Reading an antibody interface on ClpS

The starting design is an antibody Fv modelled against ClpS, the ATP-dependent Clp protease adapter protein from Rhodobacterales. Its heavy chain lies over loops and strands, while its light chain reaches toward a helix. All structures are computed, and the rankings reflect predictions about the interface rather than measured affinities.

Target: MALPLGNTRSMLSNVTLMADRKDNDDNDVGVALDVKPKTKRPPLYKVMILNDDFTPMEFVVMVLERFFGMSHAQSFELMLTVHKKGLAVVGVYSHEIAETKVAQVMDFAQRHQHPLQCTMEKE

Starting design: VH: QVQLQESGPGLVKPSETLSLTCTVSGGSISSGNSYLGWIRQPPGKGLEWIGSISHSRSTYYNPSLKSRVTISVDTSKNQFSLKMNSMTAADTAVYYCAREDKRIRRRGDEYYVSDKQYWGQGTLVTVSS VL: QSALTQPPSVSGAPGQRVAISCTGSSASVLKYHRVHWYQQLPRTAPKLLIYGDSNRPSGVPDRFSGSQSGTSASLVITGLQPEDEADYFCQSVDFSTGARVFGTGTKVTVL

Co-folded model of the target and the binder:
């Protein structure tokens, strides 16, 4: 049940959308060349959960199970890491997926009136 | 540059309600990952956490005081407040407001959550007939 | 019945080392949460001295250090100076309730 290493600073909402497909350049009808699209490799983002000492431990476990697909045992261990170390990386994702995870957790915490913070930072 | 100042009565009669206000200057009360709290200290004794309110406006209270404490925020005045019902002589104390700002910091290869705190100077509240 | 116990007082001569213990009364205190330390000079508000077990805020001299292991934490002052005479409080969180808990307090006397 090892967690991703390397915690990073919080980065909010200031991300660049990268949308590209494997393709094709093309160019031209009927020319069969090895045309590799020149695409910028999408950066990856660490998603982190921060300790606030107010959010109940059971809620943190639920968040990890529900939004990050962890087993109960994994979630409990990571929750302890958040409390003991002050934060933990809960996953590494593409920009769009990381944004979605952060938004889901933040909205869920707000609806349940917990101050739990979730953030993302470029790896 | 952020500064906190308590205001309110210095004398409260037994069974009455204490109302204190903390005014924040030099920064917005709504900024970032901030926690606003009240702590008290009976003369010559230790510190007791009364309660806190988070940036999401959820409130958290010391279980021993929860039944008679309310903390609220007035963003338009950049203030937060403590209301404590049914005061007794045991509630005589210096009352402090405090603000706690948490931020991610890096030291070498490790990340940690920094804690920057701001405290008011305190106001003595005496409960006496 | 405080959940965090400190010695009532410690003393040392200028230049000496003093240590202040902070002990949790159960596994729900200190074991799972970090410790903060506060200095309170006479007639002033508490000042955050150490946060997150061992981090010093800007402006706190490096002669102050903190550590935590198990249900016990320690604040160490080396090179003790007259201005260090104050009350010192540890603070943590009760894991089972989420309540903030301050230690019983330690008066440091500089001889």
């Amino acid at each position: 049940m090892a967690l991703p290493l390397g915690n990073t600073r919080s980065m909010l909402s200031n991300v660049t959308l990268m949308a590209d497909r494997k393709d094709n350049d093309d160019n031209d009808v009927g020319v069969a060349l090895d045309v590799k699209p020149k695409t910028k490799r999408p950066p990856l983002y660490k998603v982190m959960i921060l300790n606030d000492d107010f959010t109940p431990m059971e809620f943190v476990v639920m968040v990890l199970e529900r939004f990050f697909g962890m087993s109960h045992a994994q979630s409990f261990e990571l929750m302890l890491t958040v409390h003991k170390k002050g934060l933990a990386v809960v996953g590494v994702y593409s920009h769009e997926i990381a944004e979605t995870k952060v938004a889901q957790v933040m909205d869920f915490a707000q609806r349940h009136q917990h101050p739990l913070q979730c953030t993302m930072e470029k790896e | 540059q952020v500064q906190l100042q308590e205001s309110g009565p210095g004398l409260v009669k037994p069974s009455e309600t204490l109302s204190l206000t903390c005014t924040v200057s030099g920064g917005s009360i709504s900024s970032g990952n901030s926690y606003l709290g009240w702590i008290r200290q009976p003369p010559g004794k230790g510190l007791e956490w009364i309660g806190s309110i988070s940036h999401s406006r959820s409130t958290y209270y010391n279980p021993s005081l929860k039944s008679r404490v309310t903390i609220s925020v007035d963003t338009s005045k950049n203030q937060f407040s403590l209301k404590m019902n049914s005061m007794t002589a045991a509630d005589t104390a210096v009352y402090y407001c405090a603000r706690e700002d948490k931020r991610i910091r890096r030291r070498g290869d490790e990340y940690y959550v920094s804690d920057k705190q701001y405290w008011g100077q305190g106001t003595l509240v005496t409960v006496s007939s | 019945q405080s959940a965090l116990t400190q010695p009532p007082s410690v003393s040392g001569a200028p230049g000496q080392r003093v240590a202040i213990s902070c002990t949790g009364s159960s596994a729900s205190v200190l074991k799972y949460h970090r410790v903060h330390w506060y200095q309170q000079l006479p007639r002033t508000a508490p000042k955050l001295l150490i946060y997150g077990d061992s981090n010093r805020p800007s402006g706190v001299p490096d002669r102050f250090s903190g550590s935590q292991s198990g249900t016990s934490a320690s604040l160490v002052i080396t090179g003790l100076q007259p201005e260090d005479e104050a009350d010192y409080f540890c603070q943590s969180v009760d894991f089972s309730t989420g309540a903030r808990v301050f230690g019983t307090g330690t008066k440091v006397t500089v001889l």

Numbering is sequential along each chain. Binder residues are labelled heavy or light, and all others belong to ClpS.

CDR-H1 and CDR-H2 gather around target Phe54, Pro115 and Gln117, and CDR-H3 rests on the strand residues Leu50, Leu87 and Thr119. The light chain meets the Asp53 loop and the helical residues Met57, Leu80, His83 and Lys84. Each design is made from, and compared with, the best so far, called the baseline.

1. Heavy N33L, Y60D, R106Y and Y111N come together. Heavy Asn33 touches Gln117, heavy Tyr60 lies against Phe54 and Pro115, heavy Tyr111 grazes Arg9 and Leu87, and heavy Arg106 has no regular partner. The design ranks far worse and is dropped. It cannot be placed reliably. Trading a ring for a charge beside nonpolar residues may hurt, but no mutation is isolated.

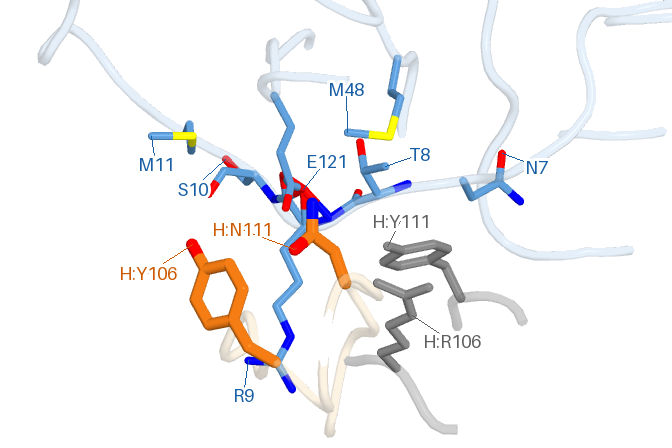
Heavy Y111N and R106Y are overlaid on the earlier pose near Arg9, Met48 and Glu121, with old side chains gray, new ones orange and target residues blue. In every panel, a dashed line is a polar contact in that particular model; only those that persist from model to model count as bonds in the text.

2. Heavy Y111F removes the hydroxyl from the ring grazing Arg9 and Leu87, and light R34G removes an arginine lying against Lys84. This ranks better and becomes the baseline. In a shifted pose, heavy Phe111 sits against Lys46, Met48 and Glu121. Heavy Arg106 hydrogen-bonds to the Lys122 backbone, and the backbone of heavy Asp109 to Lys46. Better seating of CDR-H3 and less repulsion at Lys84 could both contribute.

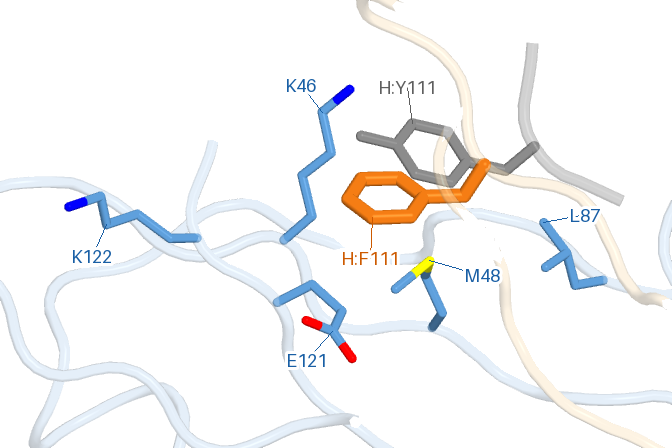
Heavy Y111F is shown near Lys46, Met48 and Glu121, with the old binder overlaid on the new pose.

3. The mutations are heavy S31N, S54Q, S58R and D109S. Heavy Ser31 has no consistent contact, heavy Ser54 touches Pro115, heavy Ser58 hydrogen-bonds to the Gln113 backbone, and heavy Asp109 bonds to Lys46. The ranking hardly moves, so the baseline stays. Heavy Ser109 keeps the Lys46 bond, which uses the binder's backbone, and heavy Arg58 rests on Gln113. A new salt bridge from light Arg100 to Asp53 may offset losses at Phe54, Pro115 and Gln117.

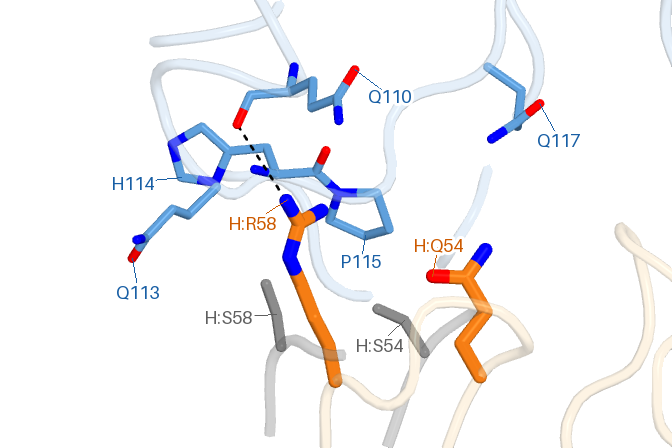
Heavy S58R and S54Q appear beside Gln113, Pro115 and Gln117.

4. Heavy Y60R and I104L join light F95Y and R100Y. Heavy Tyr60 covers Phe54 and Pro115, heavy Ile104 meets Leu50 and Thr119, light Phe95 touches Met57, Met79 and His83, and light Arg100 engages Asp53 and Phe54. The result ranks about the same and is not kept. Heavy Arg60 hydrogen-bonds to the Phe54 backbone, heavy Leu104 moves to Met48 and Glu121, light Tyr95 bonds to Glu58, and light Tyr100 lies against Asp53. It looks like an even exchange.

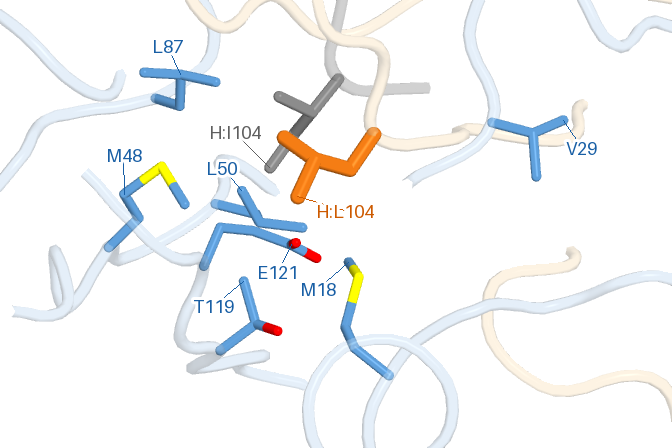
Heavy I104L is drawn among Met48, Leu50, Thr119 and Glu121.

5. Heavy R105P replaces an arginine without a lasting contact, while light F95L replaces the ring against Met57, Met79 and His83. The pair ranks far worse and is discarded. No dependable pose emerges. Proline might distort CDR-H3, or leucine might fill the ring's space poorly.

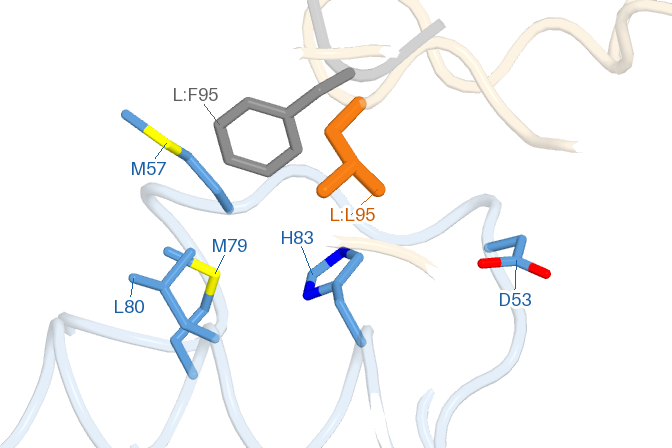
Light F95L is overlaid on the earlier pose near Met57, Met79 and His83.

6. Heavy F111R alone changes the ring lying on Lys46, Met48 and Glu121. It ranks far worse, so phenylalanine stays. Arginine forms a salt bridge with Glu121 but brings positive charge close to Lys46, and the CDR-H3 hydrogen bonds to Lys46 and Lys122 disappear. This patch apparently prefers a neutral ring against methionine and the carbon stretches of its charged neighbours.

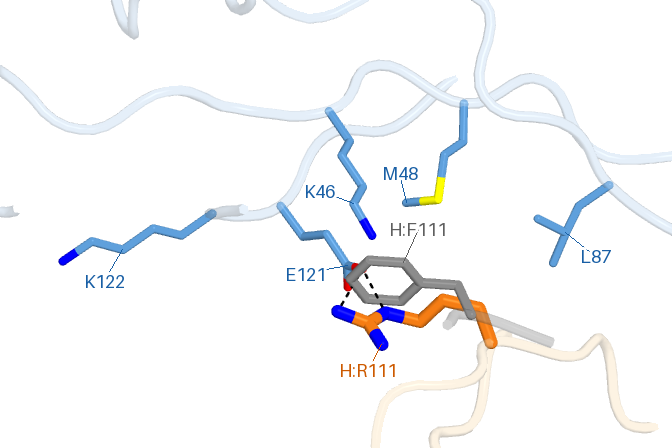
Heavy F111R is shown with Lys46, Met48, Leu87 and Glu121.

7. Heavy S58I gives up the hydroxyl bonded to the Gln113 backbone. The design ranks better, and the mutation carries forward. Isoleucine lies against Gln113 and His114, while light Phe95 leaves Met79 as the pose adjusts. The added packing probably outweighs a hydrogen bond for which water competes.

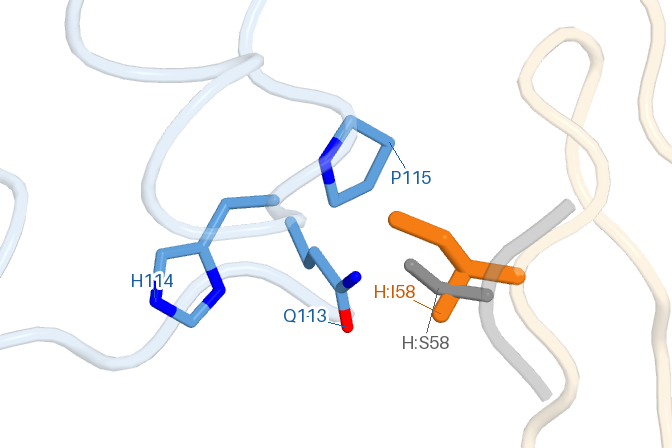
Heavy S58I appears beside Gln113, His114 and Pro115.

8. Heavy S54H and Y60F accompany light L30G. Heavy Ser54 touches Pro115, heavy Tyr60 covers Phe54 and Pro115, and light Leu30 skims Lys84. Ranking better, this becomes the baseline. Both new heavy side chains keep the old partners, and light Tyr32 gains Met57, although heavy His55 loses its hydrogen bonds to Pro115 and Gln117. The contacts do not clearly explain the gain.

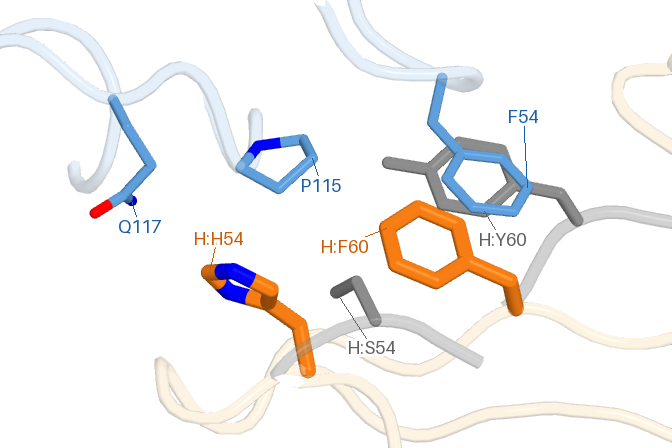
Heavy Y60F and S54H are drawn with Phe54, Pro115 and Gln117.

9. Heavy N33A shortens the side chain on Gln117, and heavy I104V trims the one on Met48, Leu87 and Thr119. Together they rank worse, and neither is kept. The alanine loses touch with the target, and the valine reaches only Leu50 and Leu87. New polar contacts elsewhere seem insufficient to repay the lost packing.

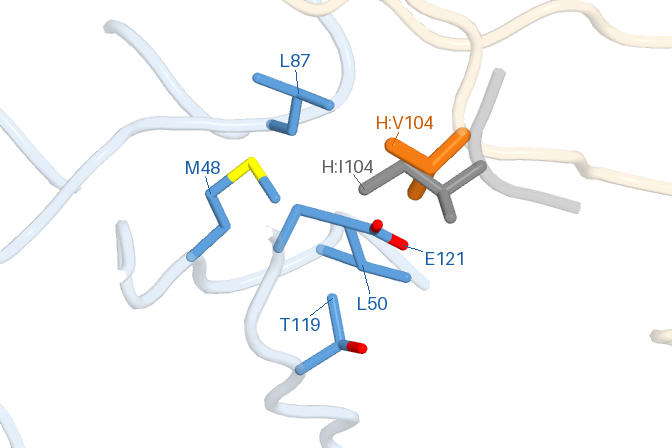
Heavy I104V is shown among Met48, Leu50, Leu87 and Thr119.

10. Heavy I58Y, F60K and Y112N come with light R100K. Heavy Ile58 meets Gln113 and His114, heavy Phe60 covers Phe54 and Pro115, and heavy Tyr112 brushes Leu87. Light Arg100 pairs with Asp53 and touches Phe54. The combination ranks worse and is set aside. Heavy Tyr58 spreads onto Phe54 and Pro115, but heavy Lys60 loses Pro115 and light Lys100 holds no steady contact. Charge alone may not replace arginine's reach and flat end group, though the other mutations could share the blame.

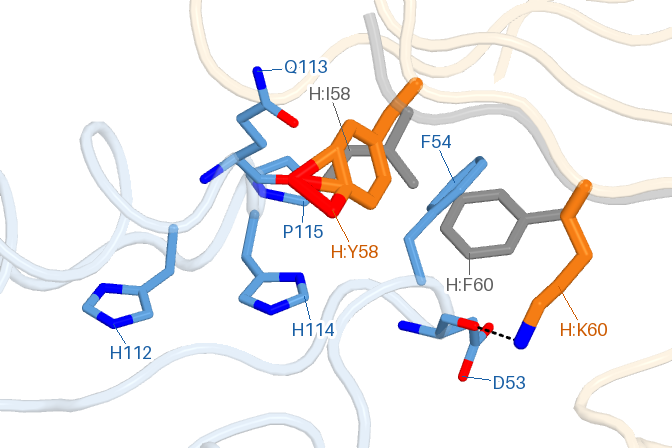
Heavy I58Y and F60K appear near Phe54, Gln113 and Pro115, with the old binder overlaid on the new pose.

11. This design makes heavy F60M, R106K, D109N and V113G. In order, the old residues contact Phe54 and Pro115, the Lys122 backbone, Lys46, and Leu87. It ranks about level with the baseline, which stands. Heavy Met60 keeps Phe54 and heavy Asn109 keeps Lys46, but the Lys122 bond goes. A backbone-to-backbone bond from heavy Gly113 to Lys85 and extra packing by heavy Tyr35 may compensate.

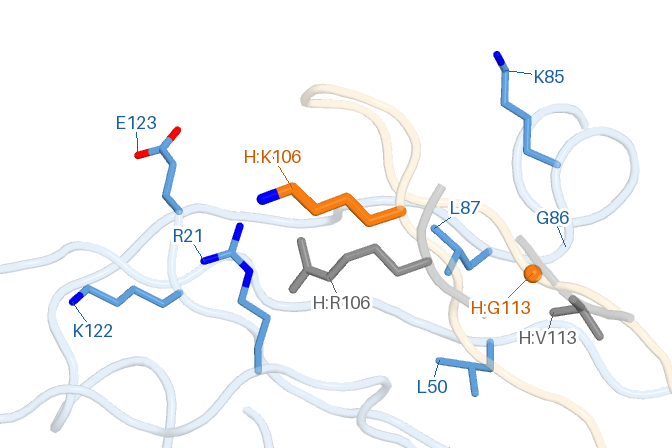
Heavy V113G and R106K are drawn with Lys85, Leu87 and Lys122.

12. Heavy Y35W enlarges a ring on Phe54, and heavy S56W replaces a serine that just reaches Gln110. The ranking is essentially unchanged, and neither carries forward. Heavy Trp35 adds Pro115, while heavy Trp56 spreads across Met106, Ala109, Gln110, Pro115 and Gln117. Why so much added contact brings no benefit is unclear.

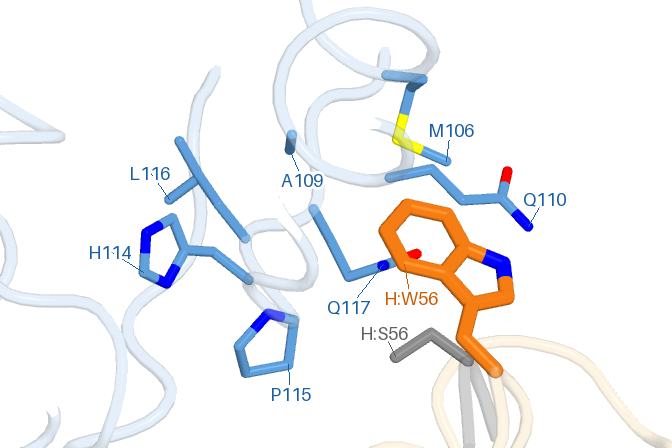
Heavy S56W is shown near Met106, Ala109 and Gln110, with the old binder overlaid on the new pose.

13. Heavy F60Y, K102Y and D109Y join light G98S. Heavy Phe60 covers Phe54 and Pro115, heavy Lys102 skims Asn51 through Asp53, heavy Asp109 bonds to Lys46, and light Gly98 grazes Phe54. This one ranks far worse and is dropped. Without a trustworthy pose, crowding is only a guess. Earlier baselines accommodate heavy Tyr60, so suspicion falls more on the other mutations.

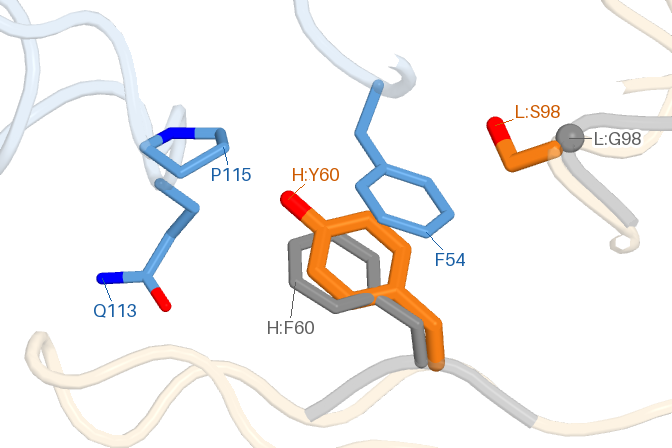
Heavy F60Y and light G98S are overlaid on the earlier pose beside Phe54, Gln113 and Pro115.

14. Heavy Y35F, S56T and R103D accompany light V93T. Heavy Tyr35 touches Phe54, heavy Ser56 brushes Gln110, heavy Arg103 has no regular partner, and light Val93 rests against Asp53. The design ranks better, and all four are kept. Heavy Phe35 contacts Asp52, Phe54 and Pro115. Light Thr93 hydrogen-bonds to the Asp53 backbone, and light His36 also bonds to that residue. Threonine offers valine's shape with a hydroxyl, which plausibly suits this polar loop, but the credit cannot be separated.

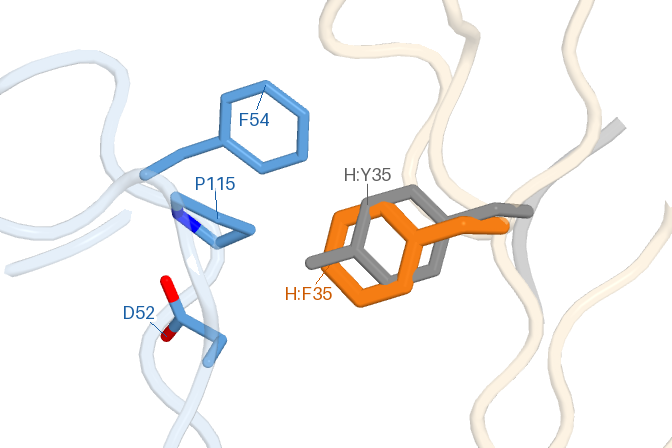
Heavy Y35F is drawn with Asp52, Phe54 and Pro115.

Design 14 is the best overall, ranking far better than the start with a confidently predicted interface. It carries heavy Y35F, S54H, S56T, S58I, Y60F, R103D and Y111F, plus light L30G, R34G and V93T.

Final design: VH: QVQLQESGPGLVKPSETLSLTCTVSGGSISSGNSFLGWIRQPPGKGLEWIGSIHHTRITFYNPSLKSRVTISVDTSKNQFSLKMNSMTAADTAVYYCAREDKDIRRRGDEFYVSDKQYWGQGTLVTVSS VL: QSALTQPPSVSGAPGQRVAISCTGSSASVGKYHGVHWYQQLPRTAPKLLIYGDSNRPSGVPDRFSGSQSGTSASLVITGLQPEDEADYFCQSTDFSTGARVFGTGTKVTVL

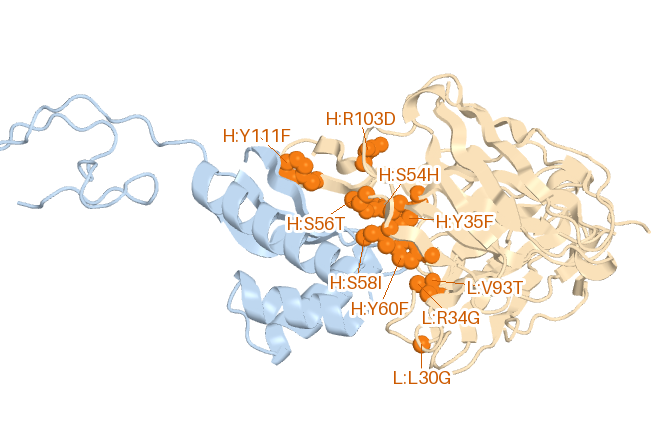
The final complex has ClpS in pale blue, the binder in pale orange and side chains that differ from the start as orange spheres.

The predictions favor rings at heavy 35, 54 and 60 around target Phe54 and Pro115, although heavy 60 tolerates methionine or arginine in some combinations. Single mutations give the clearest support for isoleucine over serine at heavy 58, beside Gln113 and His114, and for phenylalanine over arginine at heavy 111, on Lys46, Met48 and Glu121.

With less certainty, they favor isoleucine or leucine at heavy 104 on the strands, asparagine at heavy 33 against Gln117, and a ring at light 95. Target Asp53 appears best served by polar partners: light His36, light Thr93 and light Arg100. The predictions argue against positive charge beside Lys46, shrinking heavy 33 and 104 together, and pairing proline at heavy 105 with leucine at light 95.